# Side-chain swaps in a minibinder against a bacterial YbjN domain-containing protein

Target sequence: MTTAGQDYNRLSHPVDLVEQIACVQDWTFERSSEDELTVSVAGEWCDYHISFNWRDDLESLHMACAFDFKVPRNRIPEIYRLLVLINEQLWLGHFDIWSSEGLLLYRQGLMLNGAEPTAKQCEALLQAAIDTCERYYQAFQFVVWAGKRAEDALASTIFETEGQA

Starting binder sequence: QRRRRRRRSREEFRRFRRWVYDLAKNLIEEEEEEEEELDPEEEEEFEELKEDLPNIDELDEDELVRLFMRLLRFLIRRKFDKWLQ

The target is a bacterial YbjN domain-containing protein, and the site consists mainly of its β-strands and adjoining loops. The 85-residue binder lays helix 3 across the strands, from target Phe29 and His49 to Trp98 and Arg107. Helix 1 meets the target loops carrying Asp68, Phe69, Lys70 and Glu101, and the binder's arginine-rich N-terminal loop also reaches target Asp68.

All structures and binding effects are computed, and none has been tested experimentally. Each candidate is made from, and compared with, the baseline, meaning the best design so far. Swaps always refer to binder positions.

## K79R

Binding with K79R is predicted to hold. Binder Lys79, in helix 3, rests against target Trp98. Arginine keeps that contact and adds a salt bridge to target Glu101, while binder Leu84 loses touch with target Leu58. The new charge pair brings no evident net benefit, and the starting design remains the baseline.

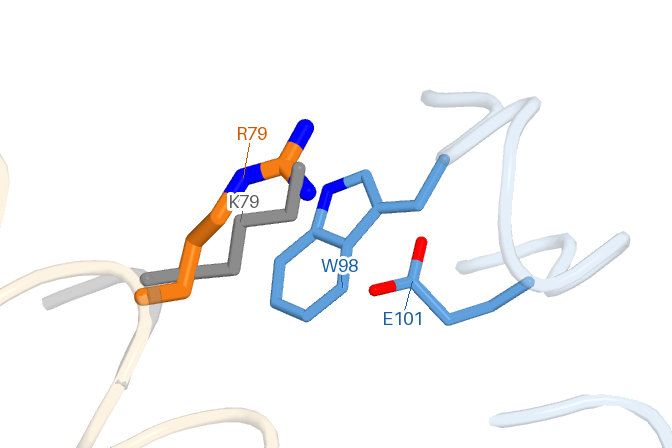
K79R beside target Trp98 and Glu101, with the old side chain in gray, the new one in orange and target residues in blue. Here and below, any dashes link polar atoms that lie close in one sampled model; the text counts only contacts that most of the models share.

## R3Y+K79M+F80L

The R3Y+K79M+F80L variant's predicted engagement with the target remains steady. In binder helix 3, Met79 retains the contact with target Trp98 and also reaches Arg107. Binder Leu80 settles against target Asn53 and His62, whereas the phenylalanine only grazes Asn53 and Arg55. In the binder's N-terminal loop, Tyr3 just brushes target Ala42. Position 79 appears not to need a positive charge, but the swaps are not kept.

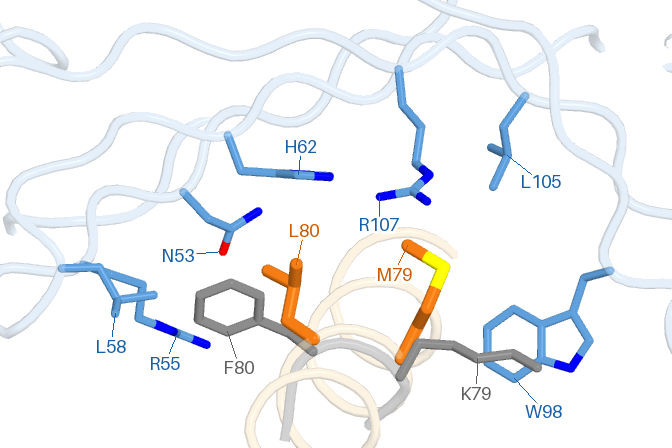
F80L and K79M among target residues including Asn53, His62, Trp98 and Arg107.

## R5Y+W19R+P54A

Carrying R5Y+W19R+P54A, the binder is predicted to bind less well than the baseline. Binder Trp19, in helix 1, lies against target Asp68, Phe69, Lys70 and Leu103 and hydrogen-bonds to the Glu101 backbone. Arginine retains only the contact with target Lys70, which is itself positively charged.

Of the binder's loop positions, 5 stays at the fringe of the site and 54 stays clear of it. Binder Arg8 gains a salt bridge to target Asp47. Lost aromatic packing is the likeliest cause of the decline, although the swaps are not separated. The baseline stands.

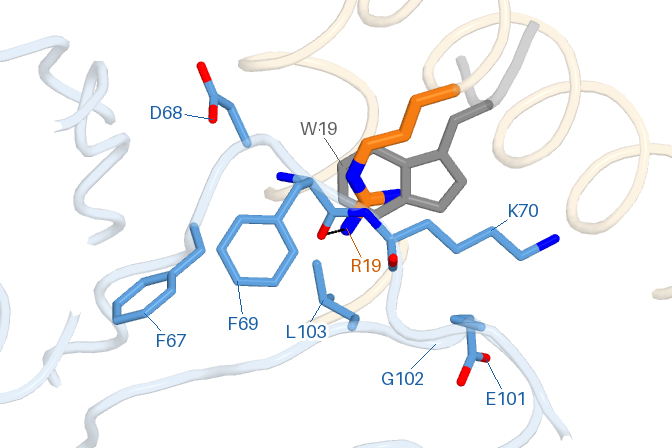
W19R with target residues including Asp68, Phe69, Lys70, Glu101 and Leu103.

## R2S+R8Q+E41Q

Against the target, the R2S+R8Q+E41Q form is expected to perform on a par with the baseline. In the binder's N-terminal loop, position 2 has no stable partner with either residue, and Gln8 gives up the salt bridge to target Asp68. In helix 2, binder Gln41 turns a glancing contact with target Ser32 into a hydrogen bond to its backbone. Binder Arg15 and Phe68 also pick up target Trp145 and Ala66, respectively. These gains may offset the lost bridge, or the bridge may matter little. None of the swaps is retained.

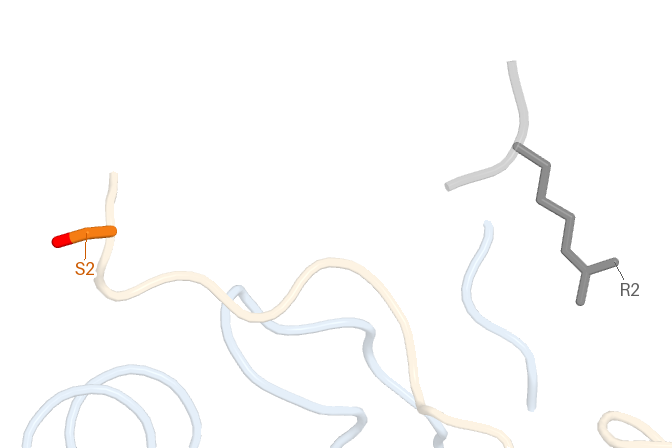
R2S, with the old binder laid onto the new pose and no target residue near enough to draw.

## F68L

Predicted affinity goes down with F68L. Both side chains at this helix 3 position contact target His49, but the hydrogen bond from binder Trp19 to the target Glu101 backbone disappears. The larger, flat phenyl ring may fit the histidine better or help seat the nearby helix, though the contacts do not settle this. Binder Phe68 stays.

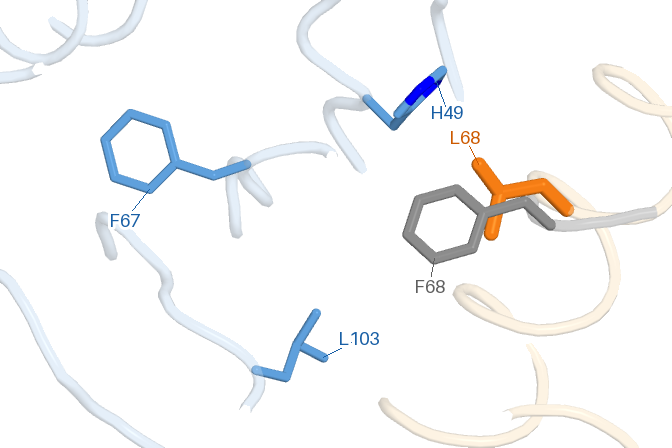
F68L next to target His49, Phe67 and Leu103.

## L75H

Modeled binding holds with L75H. In binder helix 3, histidine leans on target Glu101 just as leucine does. A position facing a charged loop residue plausibly has little need for a purely hydrophobic side chain. The baseline is unchanged.

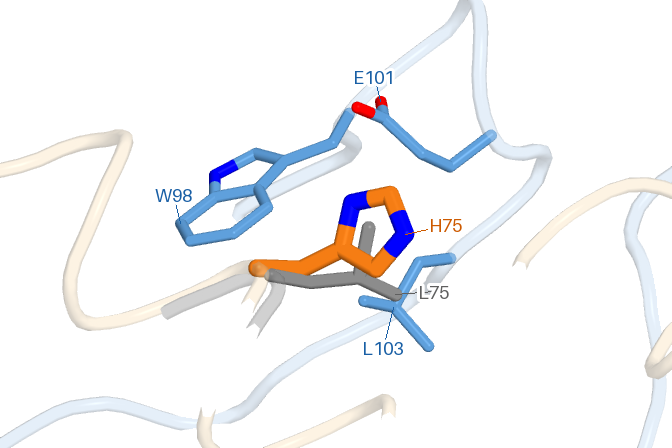
L75H alongside target Trp98, Glu101 and Leu103.

## R3N

The R3N variant's engagement with the target is expected to remain steady. Neither arginine nor asparagine at this binder loop position makes a lasting contact, so removing the charge breaks no specific interaction. The swap is not carried forward.

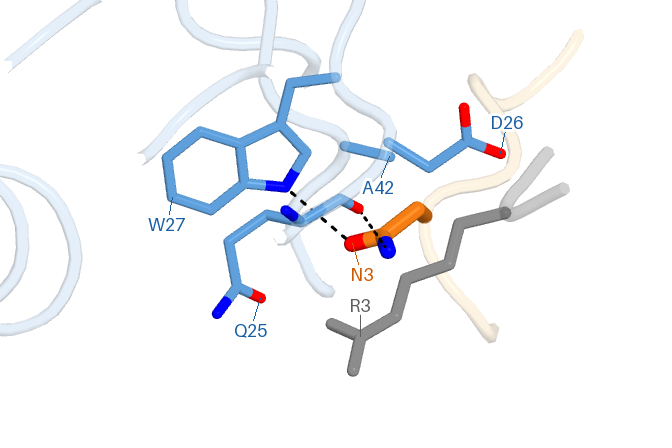
R3N with target Gln25, Asp26, Trp27 and Ala42.

## R6H+W19I+F68L

Carrying R6H+W19I+F68L, the binder is severely impaired in predicted binding. Binder Ile19 reaches only target Phe69, losing the tryptophan's other packing and its hydrogen bond. Binder Leu68 still meets target His49, and His6 in the binder's loop remains peripheral. Target Asp47 gains a salbridge partner in binder Arg8 but also has the like charge of binder Glu61 nearby.

F68L is unfavorable alone, and the larger drop here suggests an added cost from replacing a broad ring with a compact, branched side chain. The candidate is dropped.

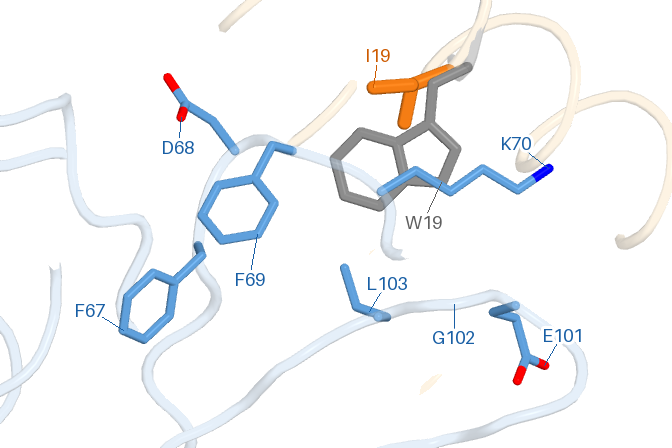
W19I facing target residues including Asp68, Phe69, Lys70 and Leu103.

## R8K

Against the target, the R8K form is predicted to perform better than the baseline. In the binder's N-terminal loop, lysine forms a salt bridge with target Asp68, as arginine does. Lysine is shorter and carries a more compact charge, but the unchanged contacts do not explain the gain. R8K enters the baseline.

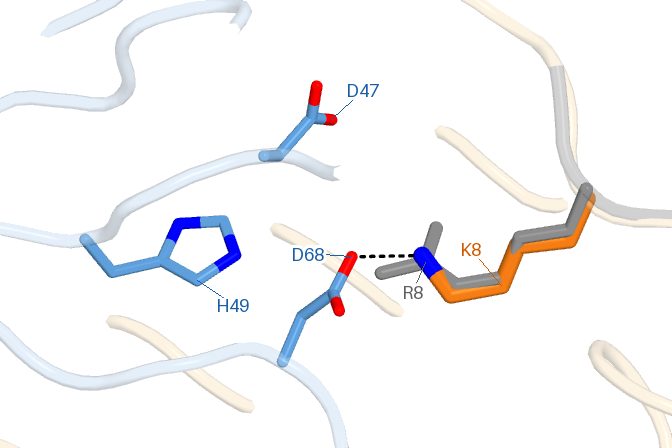
R8K near target Asp47, His49 and Asp68.

## W19F

Computed affinity is flat with W19F. Binder Phe19 preserves the packing against target Asp68, Phe69, Lys70 and Leu103, but lacks the ring NH that bonds to the Glu101 backbone. Elsewhere, binder Lys8 and Asp22 gain salt bridges to target Asp47 and Lys70, respectively, while binder Glu30 approaches the like-charged target Glu101.

This single swap suggests that the aromatic surface matters more than the hydrogen bond, although the new bridges may compensate in part. The baseline keeps its tryptophan.

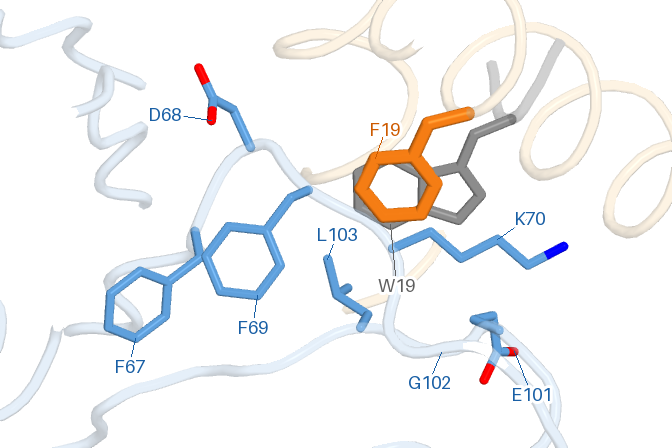
W19F with target residues including Asp68, Phe69, Lys70, Glu101 and Leu103.

## E11G+D22E+I76V

Binding with E11G+D22E+I76V is predicted to improve. In helix 1, binder Asp22 has no stable partner, whereas glutamate, one methylene longer, forms a salt bridge with target Lys70. Binder position 11, in the same helix, stays off the interface. In helix 3, binder Val76 keeps the isoleucine's contact with target Trp98 but loses Ala64. Binder Met69 also trades target Glu30 for Thr28.

The new salt bridge is a plausible source of the gain, but no candidate isolates it. All three swaps join R8K in the baseline.

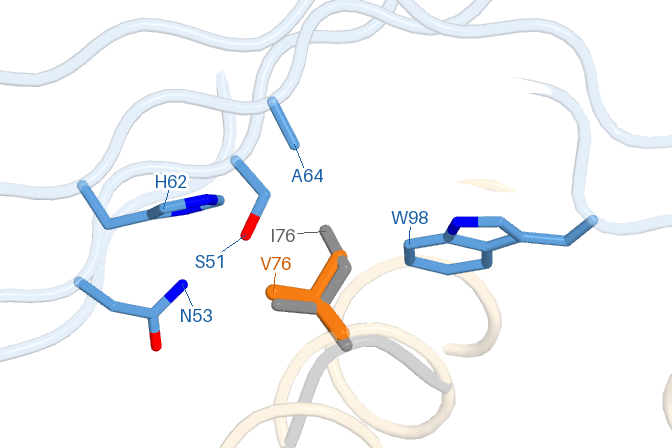
I76V amid target Ser51, Asn53, His62, Ala64 and Trp98.

## F16H+W19T+V76M

The F16H+W19T+V76M variant's predicted engagement with the target fades sharply. Binder Thr19 touches target Phe69 and Lys70 and bonds to the Lys70 backbone, but no longer reaches Asp68, Leu103 or Glu101. Binder Leu75 also parts from target Glu101, and binder Glu61 nears the like charge of target Asp47.

Several contacts are gained. In helix 1, binder His16 adds a hydrogen bond to the target Asp68 backbone, and in helix 3, Met76 recovers target Ala64. Binder Lys8 and Arg15 engage target Asp47 and Trp145, respectively. Loss of the ring at position 19 probably outweighs these, though the other swaps may share the blame. The baseline stands.

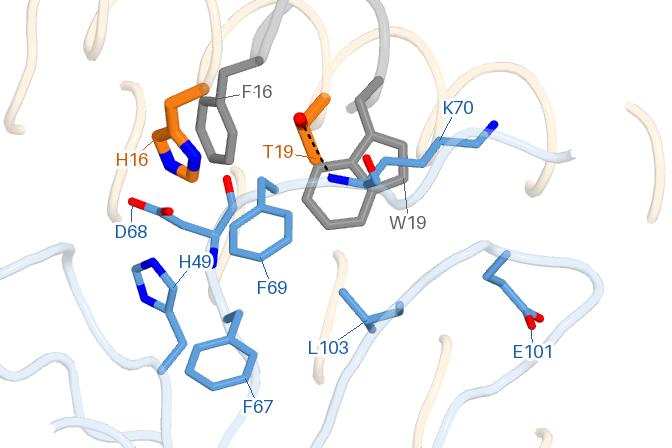
W19T and F16H with target residues including His49, Asp68, Phe69, Lys70 and Leu103.

## K79R on the updated baseline

Carrying K79R, the binder is unchanged in predicted binding. Arginine again preserves the contact with target Trp98 and adds a salt bridge to Glu101. Charge pairs often repay little more than the cost of shedding water, which may apply here. Binder Lys79 is retained.

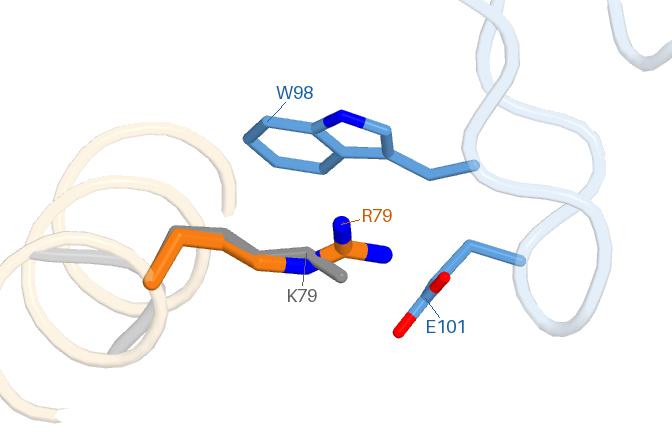
K79R beside target Trp98 and Glu101.

## R73A

Against the target, the R73A form is computed to match the baseline. Binder Arg73, in helix 3, lies along target Ser32 and Glu36, while alanine only skims target Glu36, Thr38 and Ser51. The long side chain seems to contribute little despite sitting at the interface. The swap is not adopted.

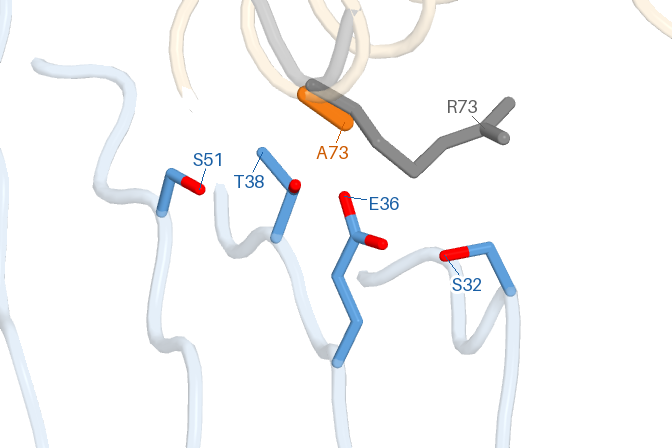
R73A opposite target Ser32, Glu36, Thr38 and Ser51.

## R3N on the updated baseline

Predicted affinity stays level with R3N. Binder Arg3 now brushes target Ala42, Gly43 and Glu44. Asparagine gives up these marginal contacts, while binder Arg6 gains a backbone hydrogen bond with target Asp47. Position 3 again appears permissive, and the baseline remains as it is.

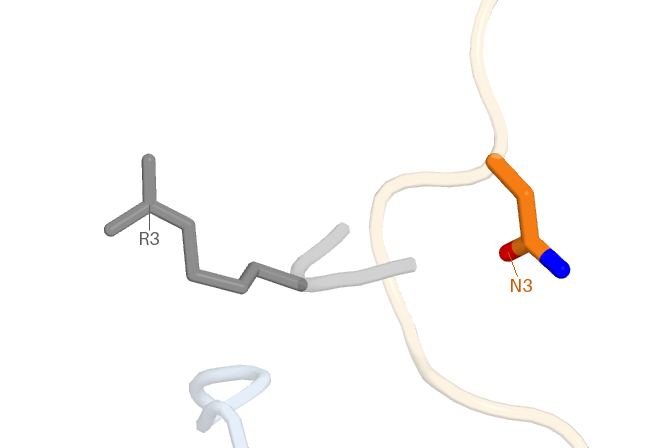
R3N, with the old binder superimposed on the new pose and no target residue close enough to show.

## M69A

Binding with M69A is predicted to worsen. From helix 3, binder Met69 spreads across target Thr28, Phe29, Thr38, Val39 and Ser40. Alanine makes only faint contact with target Thr38, Ser40 and His49, and binder Leu75 loses its contact with target Glu101. The long, flexible methionine probably fills a stretch of sheet surface that a methyl group cannot cover, and it stays in the baseline.

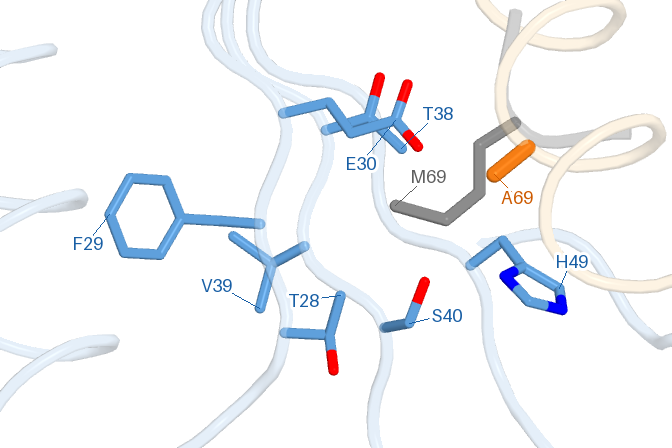
M69A over target residues including Thr28, Phe29, Thr38, Val39 and Ser40.

## L72I

The L72I variant's modeled engagement with the target remains steady. Binder Leu72, in helix 3, sits on target His49, Ser51 and Ala66. Isoleucine keeps target Ala66 and exchanges the other two for Leu103, while binder Met69 slips off target Thr28 and Phe29. A hydrophobic side chain of equal size appears acceptable despite the rearrangement. The baseline keeps leucine.

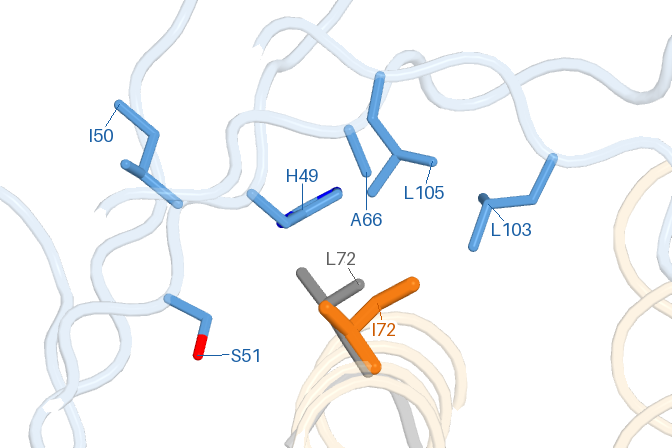
L72I among target residues including His49, Ser51, Ala66 and Leu103.

## R6P+L72K+R78L

Carrying R6P+L72K+R78L, the binder is predicted to bind far less well than the baseline. Binder Lys72 contacts target Ala66 and Leu103 and hydrogen-bonds to the Ala66 backbone, but finds no salt bridge. Binder Met69 loses target Thr28, Phe29 and Val39. New contacts from binder Arg5 and Phe68 to target Asp68, and from binder Val76 to target Ala64, do not compensate.

Isoleucine is tolerated with the same packing partners, so an unpaired charge in a nonpolar patch is the likely problem. Binder Pro6, in the loop, and Leu78, in helix 3, make no stable target contacts, although indirect effects cannot be excluded. The swaps are discarded.

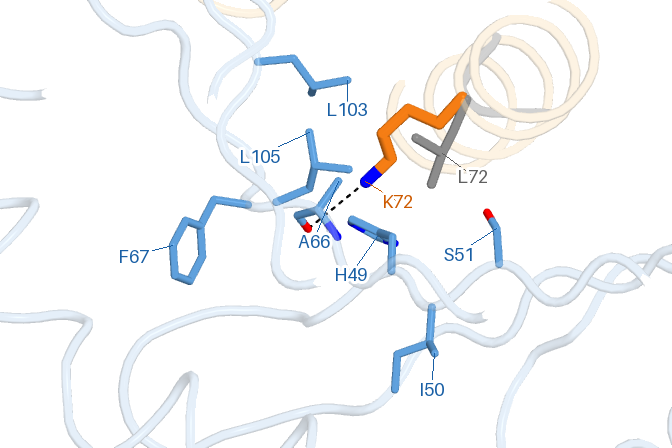
L72K with target residues including His49, Ser51, Ala66, Phe67 and Leu103.

## Final design

The best design carries R8K+E11G+D22E+I76V. It is predicted to bind better than the starting design, and its interface is modeled with confidence.

Final binder sequence: QRRRRRRKSRGEFRRFRRWVYELAKNLIEEEEEEEEELDPEEEEEFEELKEDLPNIDELDEDELVRLFMRLLRFLVRRKFDKWLQ

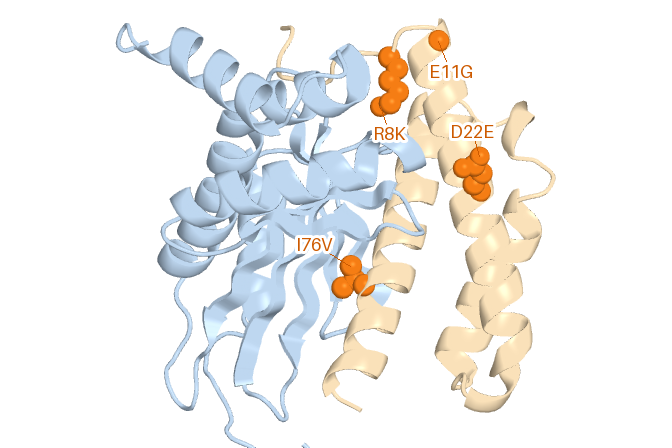
The final complex, with the target in pale blue, the binder in pale orange and side chains that differ from the start as orange spheres.

## What the predictions favor

The predictions favor an interface built on aromatic and hydrophobic packing. Binder position 19 does best with tryptophan or phenylalanine against target Asp68, Phe69, Lys70 and Leu103. In helix 3, position 68 favors phenylalanine beside target His49, position 69 favors methionine's reach across the strands, and position 72 accepts leucine or isoleucine over target Ala66.

Around this core, binder position 8 favors lysine over arginine opposite target Asp68. Glutamate at binder position 22, paired with target Lys70, belongs to a favorable combination, though its own share is unknown. Binder positions 3, 73, 75 and 79 tolerate the replacements tried.

The changes to avoid are leucine at binder position 68 and alanine at 69. Combined swaps also argue against a nonaromatic residue at 19 and a lysine at 72. In these models, extra salt bridges and hydrogen bonds do not make up for such changes to the core.